# Editing a minibinder against TusB

The target is the sulfurtransferase complex subunit TusB from Thalassotalea.

Target sequence: MLHIIRQSPFQQDISHELACLLTSHDEVVLIDDGVYFCQCLHLQLLLDKSKTVYLVQEHAQARGISAAKGTLGITFDELSTLILEANKTLTWQT

Starting binder: SKERREFRNFLKNGIEEFIAEDPEAEEVREEMDELVEEMVDAVFNGGMPPIDFLQQVAGKVSPKVKKFLKHLLPKLLRKYQ

Co-folded model of the target and the binder:
């Protein structure tokens, strides 16, 4: 499953709830305000529990956020492919 | 509602923009129109995020319609969080 994180952990931190749901085959993508996970210590929980944590480069750059260690930067085209080719998605937003 | 009508019009404009870029997509206009109505219903009646709807149908549609979904996805990300 691909988990799509659109909300900031500083607005609502879903990291523990998500970690309970993650399997080693699941992936996470940080988009929009979800890129603020790069500044959150709880990102490590997502990195430890998932196969890959993706970061949308354009969204991080627009917010002045440096990519966190362990994340894989992707473009908008790569994001579209990732979403449409995923077996299933779950979007986290408020 | 106004929001429902505006969302439908946004998606319908997406069809016209896609056909302008790929005129052969006229062959699947009716399939794209049907998906637009299904998406409007899923979002407004079902509370489904538009991205999750696109992902659910992507494996069930023709290759040309899947290309339309790839065209539409960035527009949804910018406008309908």

Every structure and change in binding described here is computed rather than measured.

## Mutant 1: K70L

Binder Lys70 rests against target Leu84. What is the predicted effect of K70L on binding?

Result: Negative. The mutant cannot be placed reliably on the target. Leucine might seem a good match for Leu84, so the original contact does not explain the loss.

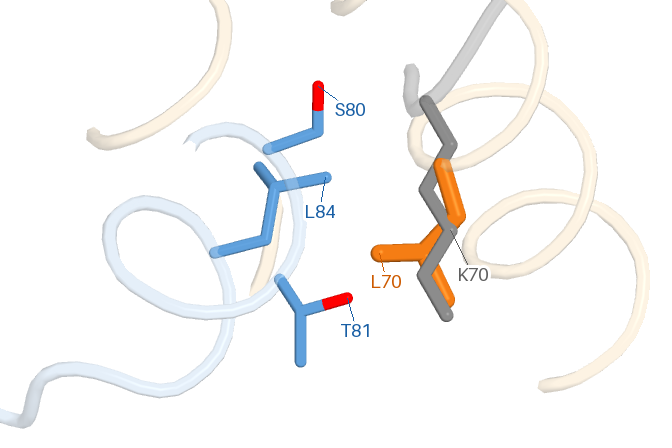
K70L near target Ser80, Thr81 and Leu84, with the old side chain gray, the new one orange and target residues blue. Dashes in these pictures mark polar contacts in a single prediction; some don't hold up in repeat predictions, and the text doesn't count them.

## Mutant 2: A58M, K66V, Y80F

Binder Ala58 contacts target Leu84, while Lys66 and Tyr80 only graze target Leu84 and Arg6, respectively. Are these edits predicted to be deleterious to binding?

Result: Yes, deleterious. No dependable complex emerges. Methionine may crowd Leu84, but its effect is not isolated.

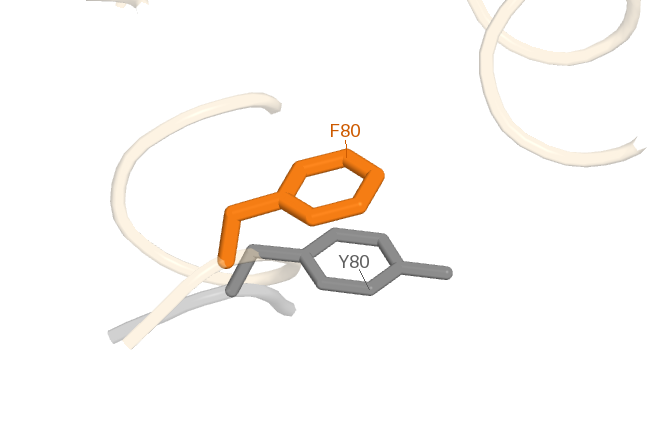
Y80F, with no target residue near enough to draw.

## Mutant 3: A58L, P74A, Q81Y

Binder Ala58 meets target Leu84, Pro74 brushes target Ser80, and Gln81's backbone hydrogen-bonds to target Arg6. How would you characterise the effect of these edits?

Result: Unfavourable: predicted binding suffers. The binder's placement becomes uncertain. Bulk at position 58 is again a suspect, though either other edit could be responsible.

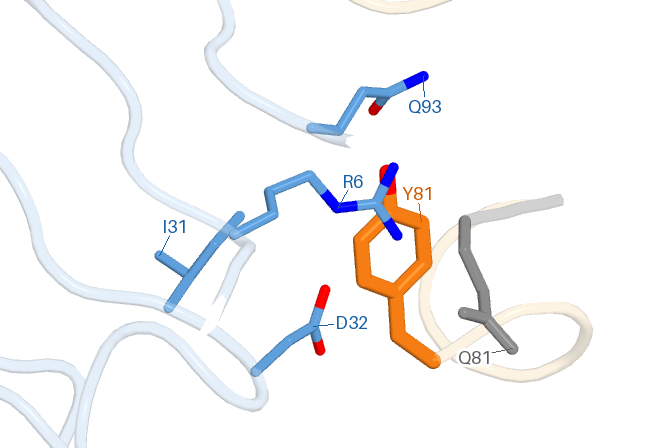
Q81Y overlaid on the earlier pose, near target Arg6, Ile31, Asp32 and Gln93.

## Mutant 4: L69E, L73N

Binder Leu69 lies against target Leu84, and Leu73 against target Ser80 and Ile83. If the binder carried both edits, would predicted binding get stronger?

Result: No, it would weaken instead. No convincing arrangement is found, probably because polar side chains cover the greasy Ile83 and Leu84 poorly.

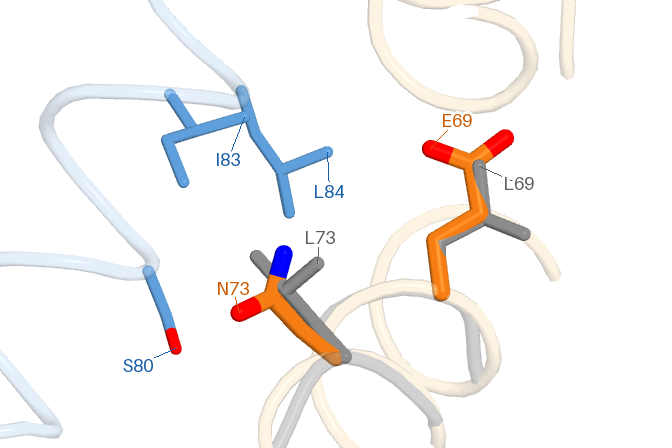
L69E and L73N overlaid on the earlier pose, beside target Ser80, Ile83 and Leu84.

## Mutant 5: Q55A, L69V

Binder Gln55 contacts target Ile83, Lys88 and Thr89 and hydrogen-bonds to the target backbone at Ala86 and Asn87. Binder Leu69 meets target Leu84. Does this mutant weaken or strengthen the modelled association?

Result: Strengthens it, and it becomes the incumbent. Ala55 touches Thr89, while Val69 scarcely reaches Leu84. Binder Leu77 and Arg78 gain contact with target Ile83 and Phe76, respectively. Smaller side chains may let helix 4 settle better, outweighing the lost hydrogen bonds, though neither edit can be credited alone.

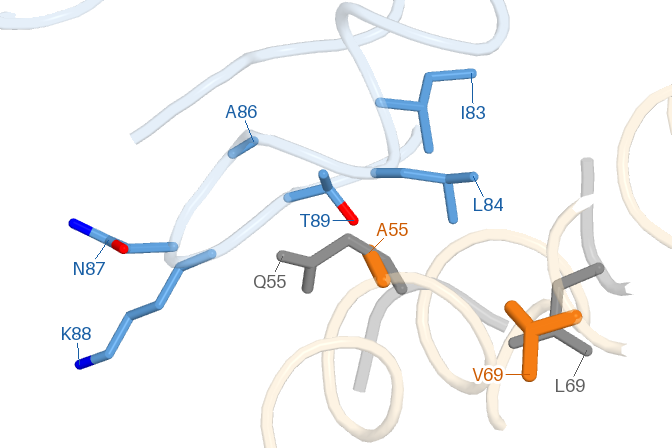
Q55A and L69V with target Ile83, Leu84 and Ala86 through Thr89.

## Mutant 6: A55K, L77F

Binder Ala55 touches target Thr89, and Leu77 nestles among target Phe76, Leu79 and Ile83. What do these edits do to predicted affinity?

Result: They lower it sharply. The complex is no longer well defined. Both replacements are larger and may overfill their sites.

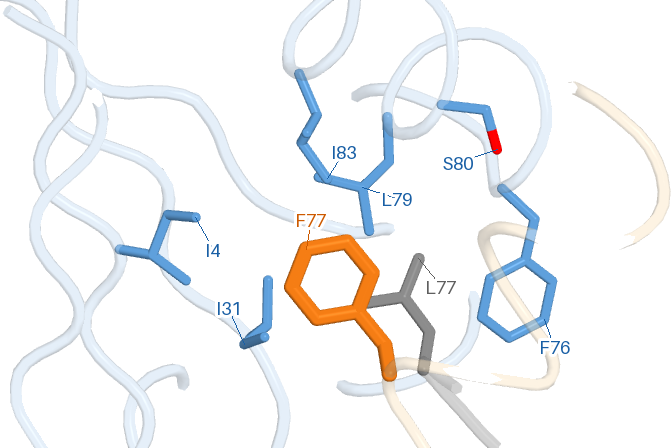
L77F among target Ile4, Ile31, Phe76, Leu79, Ser80 and Ile83.

## Mutant 7: D52N

Binder Asp52, on helix 3, hydrogen-bonds to target Thr89 and Thr91, including the latter's backbone. What is the predicted effect of D52N on binding?

Result: Strongly negative. No trustworthy pose remains. Asparagine is similar in size but uncharged, with a donor replacing one acceptor oxygen, which suggests that this site needs a carboxylate.

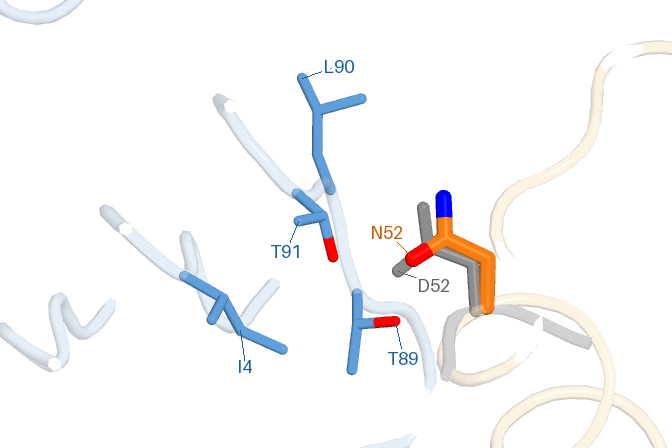
D52N overlaid on the earlier pose, near target Ile4, Thr89, Leu90 and Thr91.

## Mutant 8: Q81W

The binder's terminal Gln81 now only skims target Arg6 and Asp32. Is Q81W expected to be deleterious to binding?

Result: Yes, deleterious. Trp81 reaches target Ile4, Arg6, Ile31 and Thr91, but binder Leu77 loses target Ile83. The ring may win its contacts at the expense of more valuable central packing.

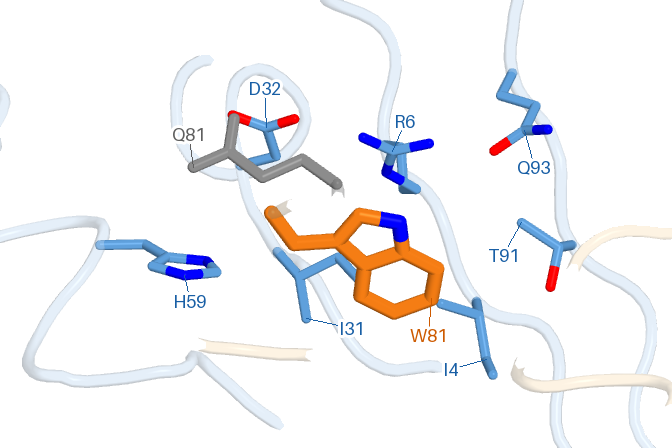
Q81W near target Ile4, Arg6, Ile31 and Thr91, with the old binder overlaid on the new pose.

## Mutant 9: L77D

Binder Leu77 sits among target Phe76, Leu79 and Ile83. How would you characterise the effect of L77D?

Result: Very unfavourable: predicted binding suffers greatly. The mutant has no reliable placement. Burying a charge among nonpolar side chains is probably too costly.

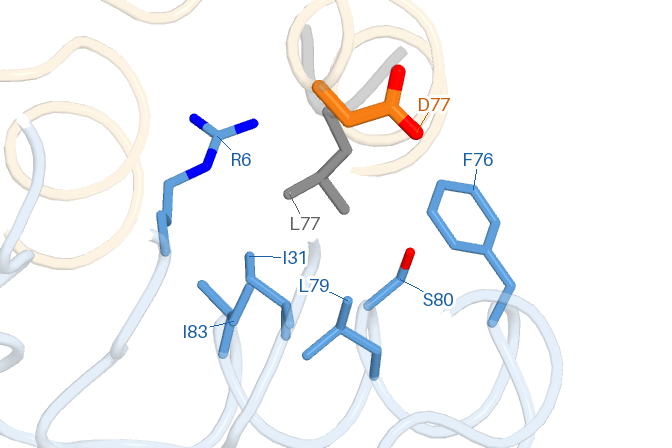
L77D overlaid on the earlier pose, facing target Phe76, Leu79 and Ile83.

## Mutant 10: D52L, A55F, L73I

Binder Asp52 bonds to target Thr89 and Thr91, Ala55 touches that same Thr89, and Leu73 spans target Ser80, Ile83 and Leu84. With these edits, would predicted binding get stronger?

Result: No, it would weaken severely. The interface is left unresolved. Losing the carboxylate could suffice, judging by D52N, so little can be inferred about the other edits.

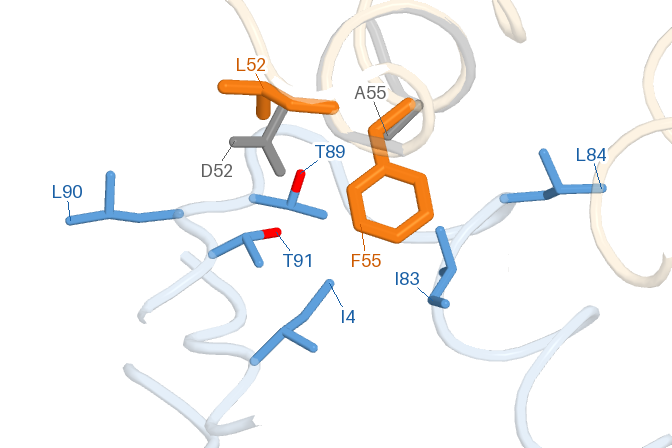
D52L and A55F overlaid on the earlier pose, near target Ile83, Leu84, Thr89 and Thr91.

## Mutant 11: D52N, L73K, Q81E

Binder Asp52 holds target Thr89 and Thr91, Leu73 covers target Ser80, Ile83 and Leu84, and Gln81 grazes target Arg6 and Asp32. Does this mutant weaken or strengthen the modelled association?

Result: Weakens it greatly. No credible complex emerges. D52N is already damaging alone, and lysine against the hydrophobic patch may add to the cost.

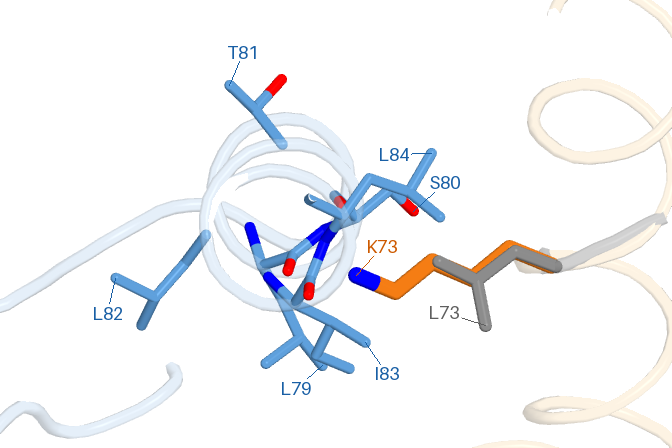
L73K overlaid on the earlier pose, beside target Leu79 through Leu84.

## Mutant 12: P49H, L73F

Binder Pro49, in a loop, contacts target Thr91, while Leu73 lies across target Ser80, Ile83 and Leu84. What do these edits do to computed affinity?

Result: They lower it. The binder shifts: His49 meets target Arg6, and Phe73 keeps Ser80 and Ile83. Binder Ala58, Lys66 and Val69 close onto Leu84, but Asp52 loses its bonds to target Thr89 and the Thr91 backbone, and Leu77 leaves Ile83. The shift probably sacrifices better contacts than it creates.

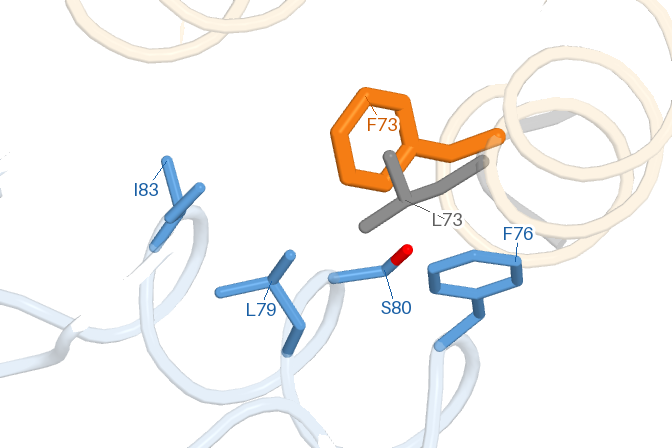
L73F near target Phe76, Leu79, Ser80 and Ile83, with the old binder overlaid on the new pose.

## Mutant 13: L54R, A58V

Binder Leu54 and Ala58 make only glancing contact with target Leu84. What is the predicted effect of these edits on binding?

Result: Strongly negative. The binding geometry is uncertain, and such light contacts hardly explain the loss. Arginine might disturb the binder's own packing, or valine might crowd Leu84.

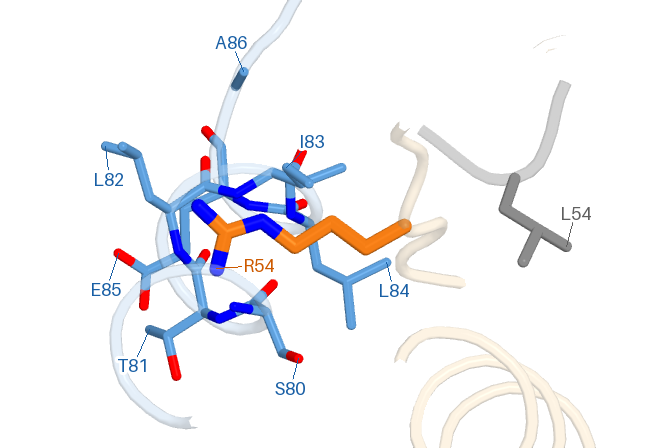
L54R overlaid on the earlier pose, beside target Ser80 through Ala86.

## Mutant 14: P49F, R78L

Binder Pro49 touches target Thr91, and Arg78 leans on target Phe76. Are these edits predicted to be deleterious to binding?

Result: No; they are advantageous, and both join the incumbent. Phe49 covers target Thr91 and Gln93, while Leu78 keeps Phe76. Binder Asp52 gains packing with target Leu90 and Thr91, and Ala58 with target Leu84. A broader ring in the loop, a nonpolar partner for Phe76, or both may account for the gain.

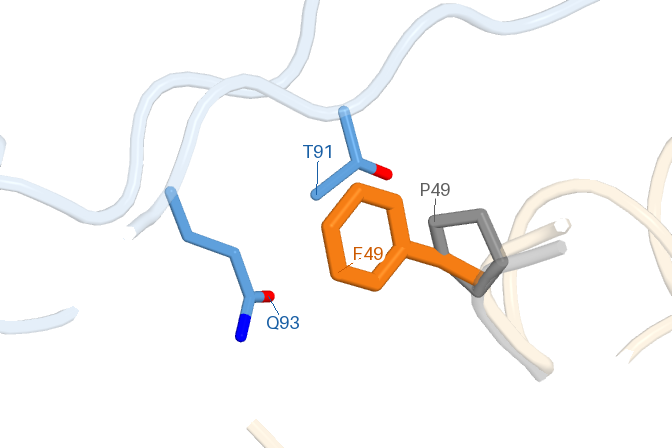
P49F beside target Thr91 and Gln93.

## Mutant 15: L73I

Binder Leu73 contacts target Ser80, Ile83 and Leu84. How would you characterise the effect of L73I alone?

Result: Favourable: predicted binding improves, making this the incumbent. Ile73 keeps the same partners, and binder Lys66 now rests on Leu84. The different branching may fit more snugly, which suggests that mutant 10 suffers from its other edits.

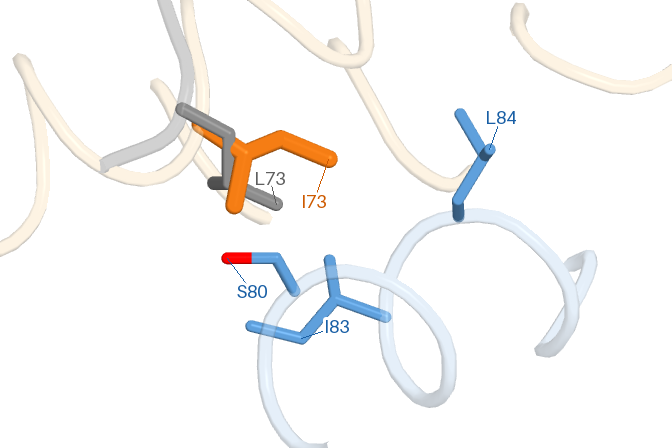
L73I against target Ser80, Ile83 and Leu84.

## Mutant 16: I51S, K70N

Binder Ile51 presses against target Ile83, and Lys70 against target Leu84. If the binder carried both edits, would predicted binding get stronger?

Result: No, it would become much weaker. No well-defined pose survives. Both short, polar replacements probably strip hydrocarbon cover from the target helix, though their shares cannot be separated.

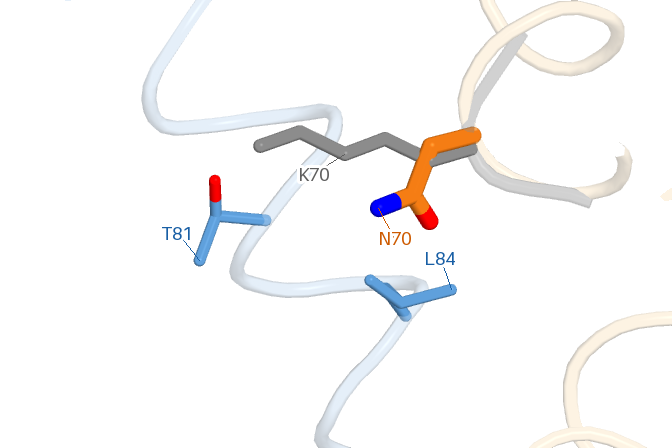
K70N overlaid on the earlier pose, near target Thr81 and Leu84.

## Mutant 17: D52E, A55Q, Y80W

Binder Asp52 engages target Thr89 through Thr91, Ala55 touches Thr89, and Tyr80's backbone hydrogen-bonds to target Arg6. Does this mutant weaken or strengthen the modelled association?

Result: Weakens it greatly. In a shifted pose, Gln55 contacts target Leu84 and bonds to the target backbone at Ile83 and Ala86. Binder Lys70 gains target Asp77 and Ser80, but Glu52 and Trp80 find no lasting partners, Phe49 leaves target Thr91 and Gln93, and Ile51 leaves Ile83. Glutamine may draw the binder off the target strand, although no edit is isolated.

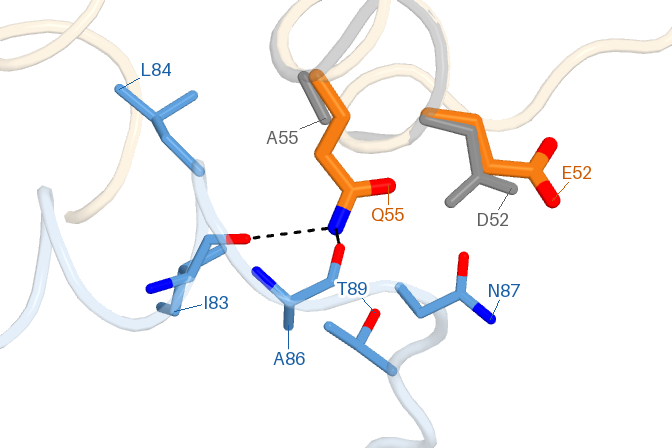
A55Q and D52E near target Ile83, Leu84, Ala86 and Thr89, with the old binder overlaid on the new pose.

## Mutant 18: K66R, L77K

Binder Lys66 touches target Leu84. Binder Leu77 contacts target Phe76, Leu79 and Ile83, and its backbone bonds to target Arg6. What do these edits do to predicted affinity?

Result: They lower it sharply. The binder cannot be positioned with confidence. As with L77D, charge in the hydrophobic site is the likeliest cause.

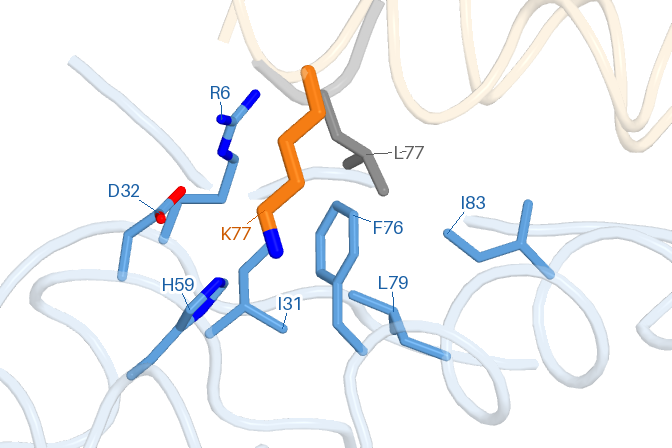
L77K overlaid on the earlier pose, near target Arg6, Phe76, Leu79 and Ile83.

## Mutant 19: D52E, P74K, Y80W

Binder Asp52 bonds to target Thr89 and Thr91, Pro74 contacts target Phe76, and Tyr80's backbone bonds to target Arg6. What is the predicted effect of these edits on binding?

Result: Positive. All three join the incumbent. Glu52 lies along the target strand and keeps the Thr91 hydrogen bonds. Lys74 contacts target Phe76 and Ser80 and, like binder Lys70, forms a salt bridge with target Asp77. Trp80 covers target Arg6, Ile31 and Asp32, its backbone bonding to target Arg63. Binder Ile51 gains target Ile4, while Ala55 loses Thr89 and Leu77 loses target Ile83.

Mutant 17 shares D52E and Y80W, so the difference lies in adding Lys74, keeping Ala55, or both. Charge pairing may help secure the pose.

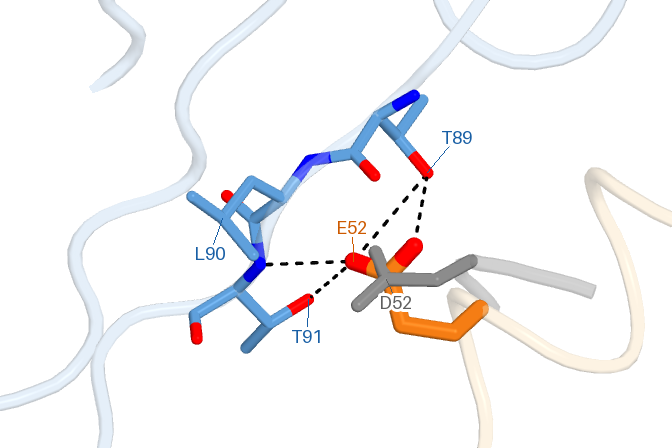
D52E beside target Thr89, Leu90 and Thr91.

## The resulting design

Mutant 19 is the overall best, with far better predicted binding than the start. It carries P49F, D52E, Q55A, L69V, L73I, P74K, R78L and Y80W.

Final binder: SKERREFRNFLKNGIEEFIAEDPEAEEVREEMDELVEEMVDAVFNGGMFPIEFLAQVAGKVSPKVKKFVKHLIKKLLLKWQ

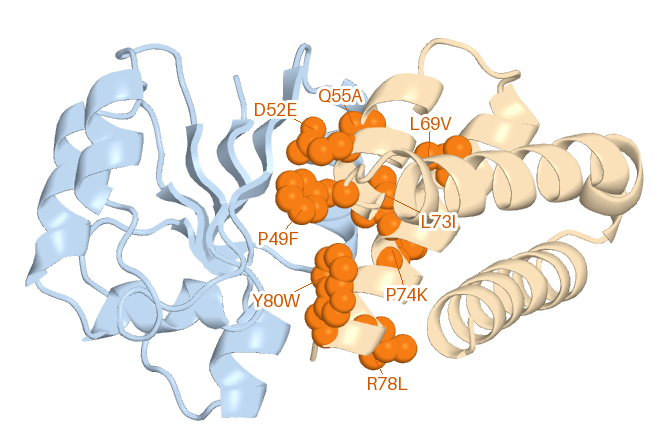
The whole final complex, with the target pale blue, the binder pale orange and side chains that differ from the start as orange spheres.

## What TusB wants from a binder

The predictions favour aliphatic cover for the target helix bearing Phe76, Leu79, Ile83 and Leu84. Binder Ile73 and Leu77 have the most direct support, with Ile51, Val69 and Leu78 around them. At the target's Thr89 to Thr91 strand, they favour a carboxylate at binder position 52: aspartate or, in a suitable setting, glutamate.

Around this core, they favour binder Lys70 and Lys74 near target Asp77, aromatic rings at binder positions 49 and 80, and a small residue at 55, although most of that evidence comes from combined edits.

They disfavour removing the charge at 52, adding charge at 77, replacing Lys70 and placing tryptophan at 81. Less certainly, they disfavour polar residues at 51, 54, 69 or 73 and extra bulk at 55, 58, 73 or 77. New contacts appear to help only when the binder keeps its hold on both helix and strand.